Pairing a minibinder with a strand of 5-formyltetrahydrofolate cyclo-ligase

This site on 5-formyltetrahydrofolate cyclo-ligase from Micrococcales posed a mixed chemical problem: a strand whose backbone needed hydrogen-bond partners lay among greasy side chains, with charged residues nearby. All structures and binding outcomes here were computed predictions, not measured results.

Target sequence: MSGTVQPYPVPHSGQDVGEAKDALRAAIRAEREKRSPRVRARAGADLAQVVGDLPQVREARCVAAYVSRPTEPDTLPLLEMLAGRGVRVLLPVLGSGLQRDWAWFTTADDLQVRAPGRPPEPGGPTLGAGALVEAEAIVAP

Starting binder: MSKYKFVVFVLKNGDVYITEDFDIKELEELLDKEDIDNSIEITKFFKELIKKKRLKIVRPELQ

Co-folded model of the target and the binder:
Amino acid sequence: MSGTVQPYPVPHSGQDVGEAKDALRAAIRAEREKRSPRVRARAGADLAQVVGDLPQVREARCVAAYVSRPTEPDTLPLLEMLAGRGVRVLLPVLGSGLQRDWAWFTTADDLQVRAPGRPPEPGGPTLGAGALVEAEAIVAP
Amino acid sequence: MSKYKFVVFVLKNGDVYITEDFDIKELEELLDKEDIDNSIEITKFFKELIKKKRLKIVRPELQ
């Protein structure tokens, strides 16, 4: 459906520089829309099926995982799939002294942003750094 | 006995890899060095596993 248009015209004068900047902004906007919520949601569903169907994950009773950033494939469908199967899901949290800790994932509604720039964390109690030993599979970004 | 059997890596482009043979102490060292948001060190671990040919690609059946 897209036309045959060069993404970055070569500027020739000050007037052409303004047109080149507009073309660049349009190209950036188009790339950003390819990362739209709809595309991310489909990538998340695909991720959940691919990872959730791995025998190593299906056999696990406890999985450690993560909440993805907005620019990454959405991991929430996978987390919800695992929880729906009765698999216990550990998510990283920031513990006392800024040490890595863990908490159980329950539902997406329980996830809370505790610090700017950090992934949301479950609202339940922290389990201690040693909780990771319970995981039989680890899903990492 | 270790509870860590497998690590599944999810790349930003949606590719998925799994390791069946890795050094658990190496992974624990990476996890202990930095906070939870330590994707740089995990990326280094992943690249070393590629060099050592210890990763198996998971073929996406869907898209």
């Amino acid at each position: 459906m897209s036309g045959t248009v060069q993404p970055y015209p070569v500027p020739h004068s000050g007037q052409d520089v303004g047109e080149a900047k507009d073309a660049l902004r349009a190209a950036i906007r188009a790339e950003r829309e390819k990362r739209s919520p709809r595309v991310r949601a489909r990538a998340g569903a695909d991720l959940a099926q691919v990872v959730g169907d791995l025998p190593q994950v299906r056999e696990a009773r406890c999985v450690a995982a993560y909440v993805s950033r907005p620019t990454e494939p959405d991991t929430l469908p996978l987390l919800e799939m695992l929880a729906g199967r009765g698999v216990r899901v550990l998510l990283p949290v920031l513990g006392s002294g800024l040490q890595r800790d863990w908490a159980w994932f329950t539902t997406a509604d329980d996830l809370q942003v505790r610090a700017p720039g950090r992934p949301p964390e479950p609202g339940g109690p922290t389990l201690g750094a040693g909780a990771l030993v319970e995981a039989e599979a680890i899903v990492a970004p | 006995m270790s509870k860590y059997k497998f690590v599944v890596f999810v790349l930003k482009n949606g590719d998925v890899y799994i390791t069946e043979d890795f050094d658990i102490k190496e992974l624990e060292e990476l996890l202990d060095k930095e906070d939870i948001d330590n994707s740089i060190e995990i990326t280094k671990f992943f690249k070393e596993l590629i060099k050592k040919k210890r990763l198996k690609i998971v073929r996406p059946e869907l898209q």

The binder's first strand paired with the backbone of target I138 and A140. Each candidate was built on the best design so far, and its mutations were kept only if it improved on that design.

The first candidate, F9L+I36E+T43E, was disfavored by the calculation. Binder F9, in the first strand, had rested on target A140, and I36, in the first helix, on target R100, while second-helix T43 had no regular partner. The variant could not be placed reliably, leaving the cause unclear.

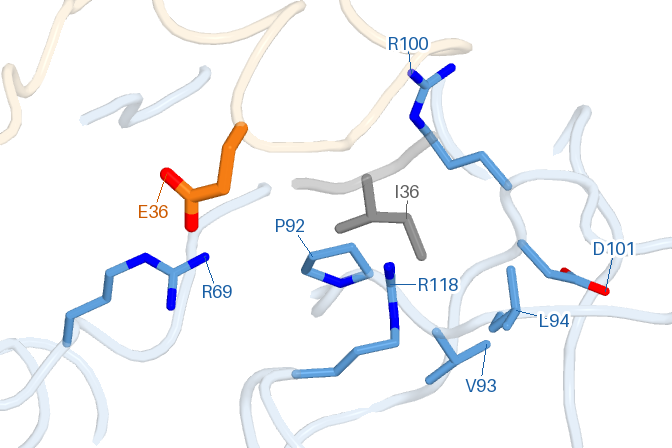
I36E overlaid on the earlier pose, with the old side chain gray, the new one orange and target residues, including R69 and R100, blue. These views use one predicted model apiece and draw its polar contacts as dashes; only those that persist from model to model count as bonds in the text.

Y4K+F9L+I36E made no appreciable difference. The binder shifted, and its loop lysine only grazed target E136, where tyrosine had covered L132 and I138. Binder L9 brushed target A140 and P141, and E36 let go of target R100. F9L and I36E therefore seemed tolerable, at least in this combination.

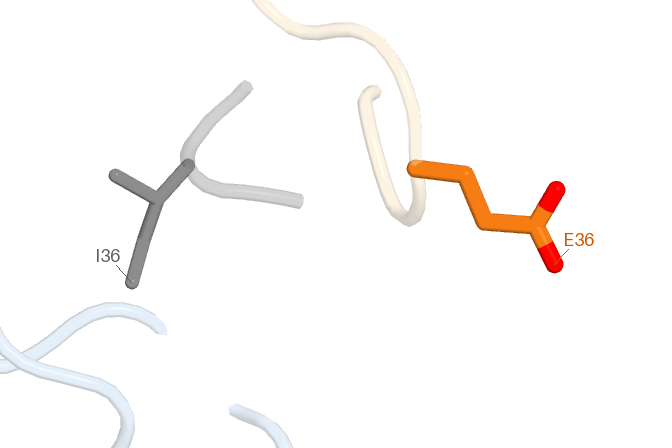
I36E, with the old binder overlaid on the new pose and no target residue close enough to draw.

The calculation disfavored F6E+F9Y+L31Q. Binder F6 had lain against target Q56 while pairing with the I138 backbone, F9 had met target A140, and L31 had skimmed target R100. No dependable pose emerged, possibly because these hydrophobic positions all became more polar.

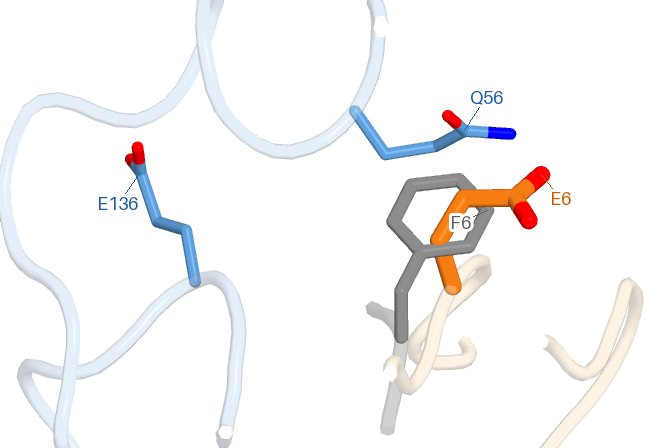
F6E overlaid on the earlier pose, beside target Q56 and E136.

K3E+F6W+I36E came out about level. Binder W6 preserved the strand pairing and the contact with target Q56, and also reached A137, while the glutamates abandoned target V133 and R100. In the shifted pose, binder K5, I24 and L31 met target I138, L132 and W102, respectively, perhaps offsetting those losses.

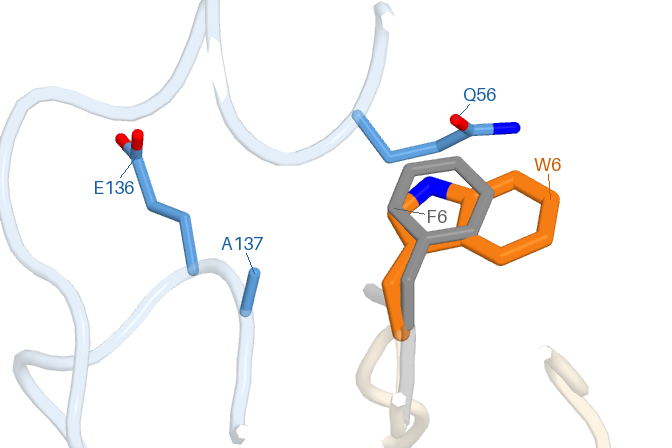
F6W with target Q56, E136 and A137.

V7T+V8M+L11F, all in the first strand, was disfavored. Binder V7 had touched target I138, V8 had nestled among target V51, L54 and V139, and L11 had barely reached target P73. Methionine may have crowded the paired strands, but there was no trustworthy pose to check.

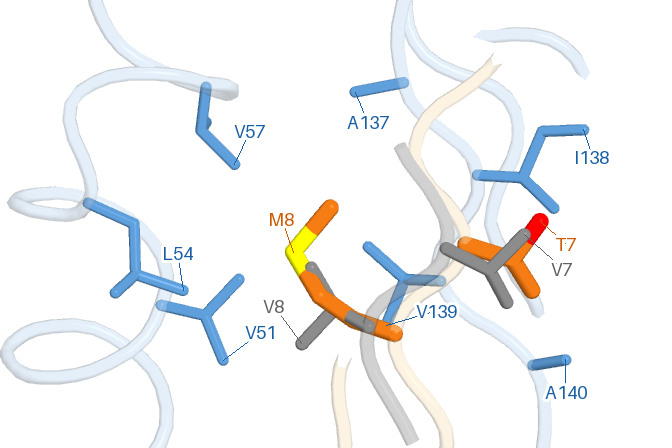
V8M and V7T near target V51, L54, I138 and V139.

E28D alone was neither favored nor disfavored. Neither acid engaged the target steadily from the first helix. Elsewhere, binder L31 picked up target I138, while binder I36 lost target R100.

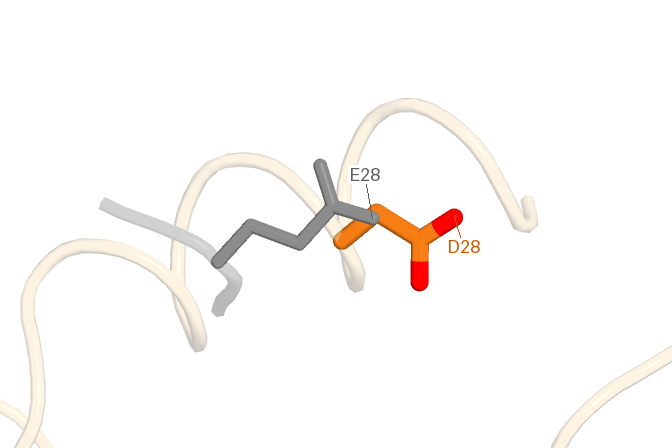
E28D, with no target residue near enough to show.

V8A+V16I+L27V was strongly favored by the calculation and became the best design so far. Binder A8 gave up valine's side-chain packing but kept its backbone hydrogen bonds to target I138 and A140. Second-strand I16 held target V50 but not V51, and first-helix V27 settled against target I138, which leucine had only grazed. The binder shifted, bringing its K5, F6 and I24 onto target I138, L54 and L132, respectively, while its I18 and I36 left target Q56 and R100. Smaller side chains may have let it seat better, although no mutation was tested alone.

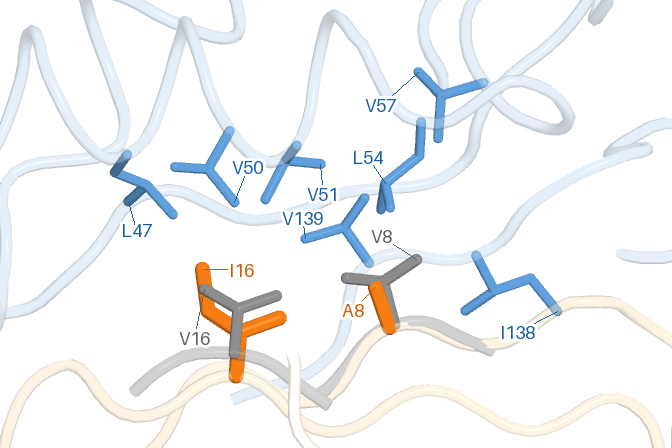
V8A and V16I among target V50, V51, L54 and V139.

M1W+A8G+E20K was strongly disfavored. Binder M1 had been free of steady contacts, A8 had paired with the target strand, and loop residue E20 had hydrogen-bonded to target Q56. No reliable complex was predicted. Glycine's flexibility could have weakened the strand, though the other mutations may have contributed.

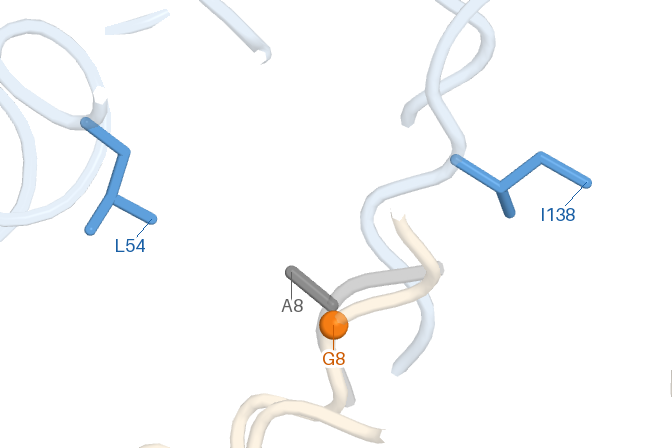
A8G beside target L54 and I138.

E34V was favored by the calculation and was carried forward. Both side chains lay against target P141 from the first helix, but valine probably suited the nonpolar proline ring better than a charged group did. Binder F6 also gained target V57 and a backbone hydrogen bond to E136, and binder I16 regained target V51, while binder F9 loosened from target A140.

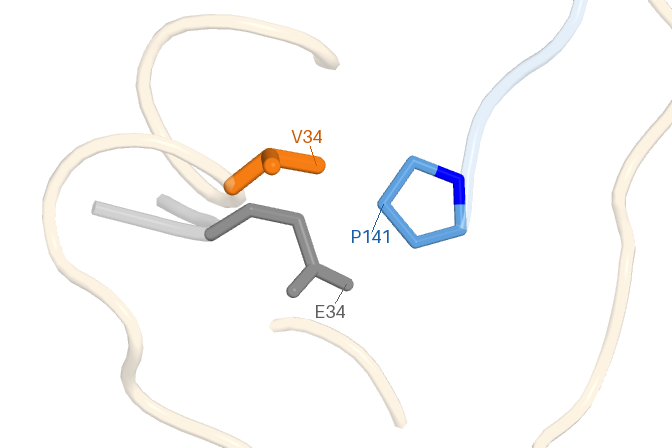
E34V next to target P141.

V7M+E20H+L31I was disfavored. Binder M7 still touched target I138, but H20 lost the hydrogen bond to target Q56, and I31 kept target R100 and W102 while losing L132. Binder V27 also left L132, the backbone bond from binder F6 to target E136 disappeared, and so did the salt bridge from binder D37 to target R69. Thinner coverage of L132 was one plausible cost.

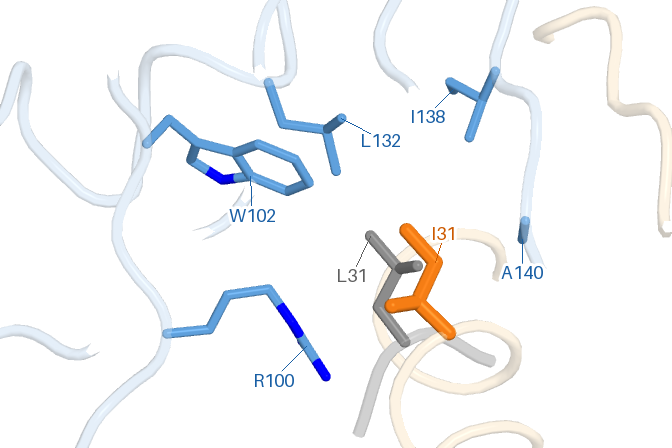
L31I with target R100, W102 and L132.

V10M+D37W+Q63K was heavily disfavored by the calculation. Binder V10 had combined packing against target L47 with backbone pairing to A140, loop residue D37 had bridged to target R69, and terminal Q63 had no stable partner. Added bulk may have interfered, but the variant had no convincing placement.

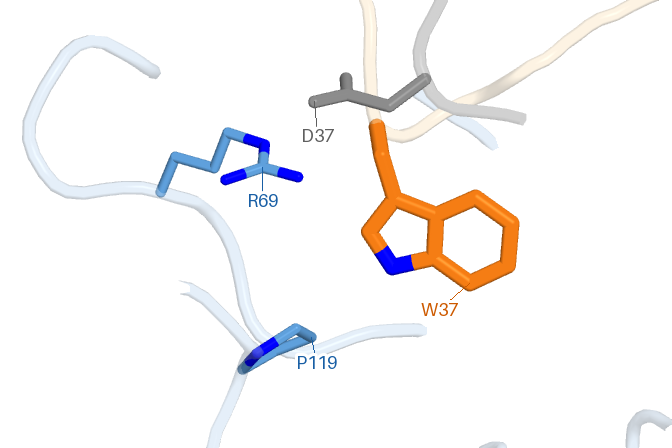
D37W overlaid on the earlier pose, near target R69 and P119.

E20D left the prediction essentially unchanged. The shorter acid no longer reached target Q56, and binder I16 and D37 lost target V51 and R69, respectively. Neither that hydrogen bond nor the salt bridge therefore seemed essential.

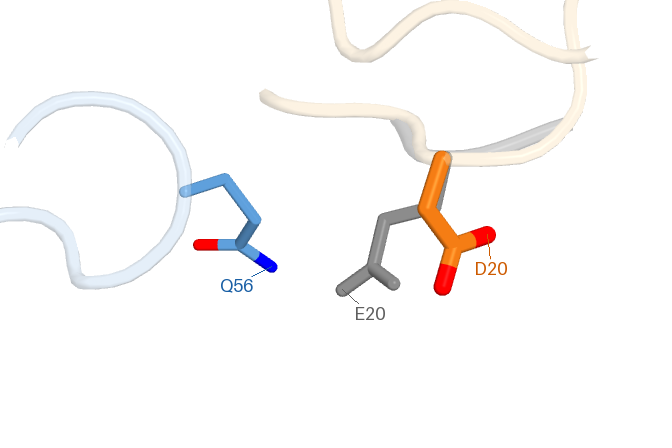
E20D beside target Q56.

V7I+A8L+F9L was disfavored by a wide margin. This stretch of the binder had run along target I138 and A140, and afterward no credible pose was found. As with methionine earlier, leucine at position 8 may have been too large, although its neighbors changed too.

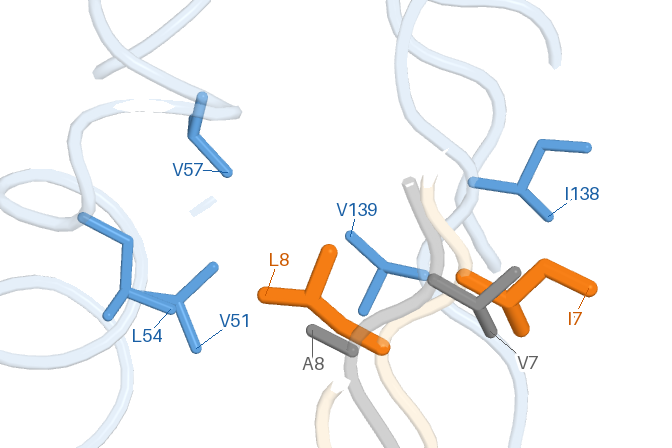
A8L and V7I near target V51, L54, I138 and V139.

Next came K12P+I16V+V34E, which the calculation disfavored. The binder's loop proline exchanged a salt bridge with target E72 for contact with target I28. Binder V16 kept only target V51, and E34 scarcely reached target P141. As the pose moved, binder F6 lost target V57 and E136. This agreed with the earlier preference for V34 without isolating it.

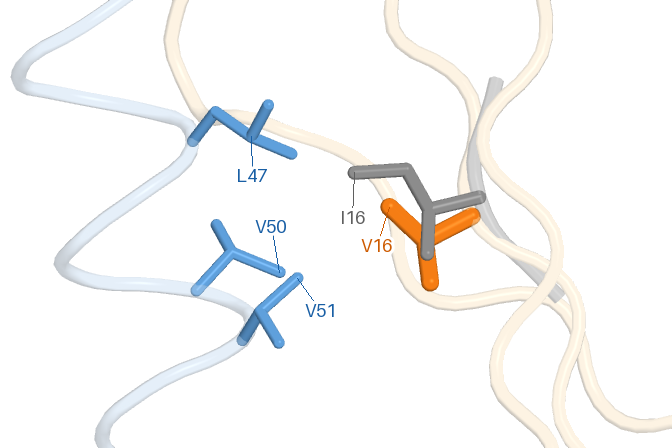
I16V near target L47, V50 and V51, with the old binder overlaid on the new pose.

F6Y+K12Q+E20R was strongly disfavored. Binder Y6 retained target Q56, A137 and I138 but lost L54, V57 and the backbone bond to E136, suggesting that its hydroxyl fitted this greasy patch poorly. However, binder Q12 also forfeited the salt bridge to target E72, and R20 the hydrogen bond to target Q56.

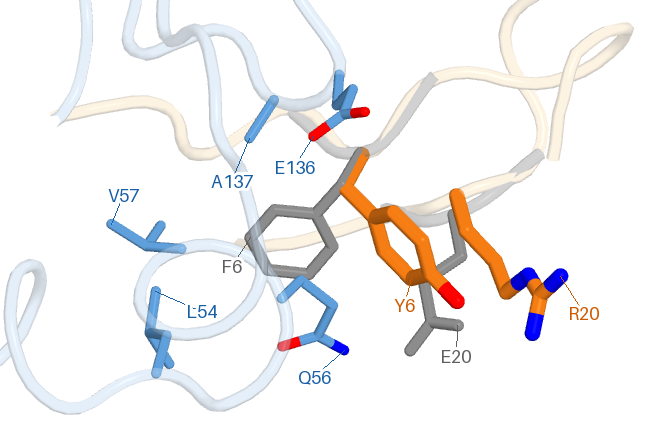
F6Y and E20R with target L54, Q56 and V57.

F6Y+I24L+L31Q was also heavily disfavored. Binder I24 had touched target L132 and V133, and L31 had covered target R100, W102 and L132. With no reliable pose, added polarity at binder positions 6 and 31 was only a suspected cause.

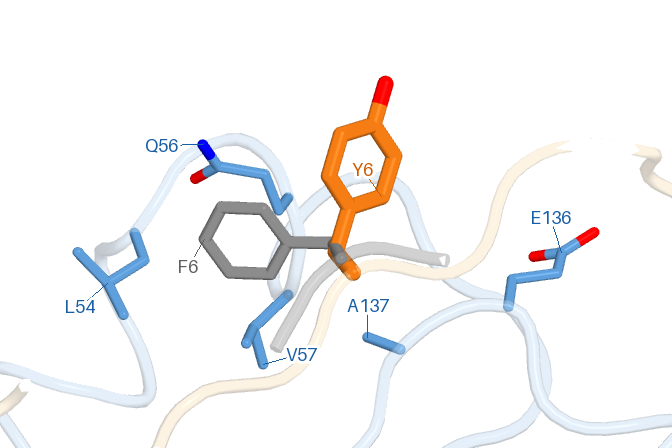
F6Y near target L54, V57 and A137.

I24L+D37G+Q63N was favored by the calculation and was kept. First-helix L24 held target L132 but released V133, G37 gave up the salt bridge to target R69, and position 63 still had no steady partner. These contacts did not explain the gain, though the result made I24L a less likely culprit in the preceding candidate.

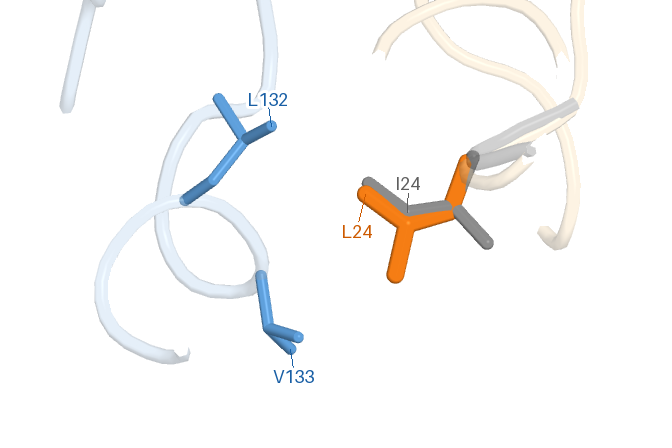
I24L beside target L132 and V133.

That candidate was the best overall, carrying V8A+V16I+I24L+L27V+E34V+D37G+Q63N. It was strongly favored over the starting binder and had a confidently predicted interface.

Final binder: MSKYKFVAFVLKNGDIYITEDFDLKEVEELLDKVDIGNSIEITKFFKELIKKKRLKIVRPELN

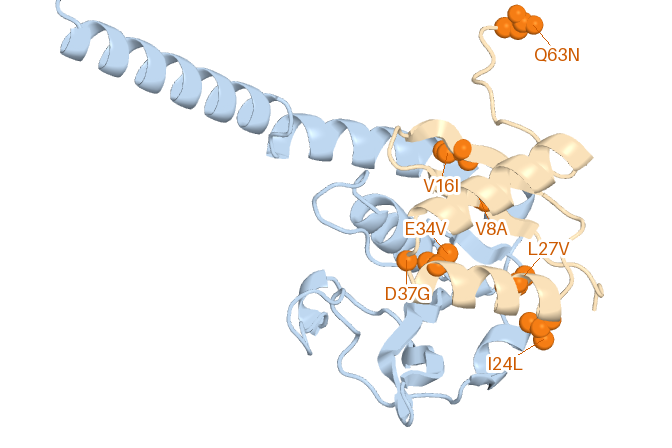
The whole final complex, with the target pale blue, the binder pale orange and side chains that differ from the start as orange spheres.

The predictions favored a binder whose F6, A8 and V10 paired with the backbone of target E136, I138 and A140. They pointed to alanine at position 8, with hydrophobic side chains around it: F6 against target L54 and V57, V7 against target I138, V10 against target L47, and I16 against target V50 and V51. On the binder's first helix, aliphatic L24, V27 and L31 covered target L132, and V34, the only improvement isolated by a single mutation, met target P141. Among the polar contacts, binder D32 and D35 formed salt bridges with target R100, and binder K5 hydrogen-bonded to the backbone of target V133 and A135, though none of these was varied.

The polar contacts of binder E20 and D37 appeared dispensable. The changes the predictions disfavored, judging from combined mutations, were glycine or a long side chain at binder position 8, tyrosine or glutamate at 6, and glutamine or isoleucine at 31.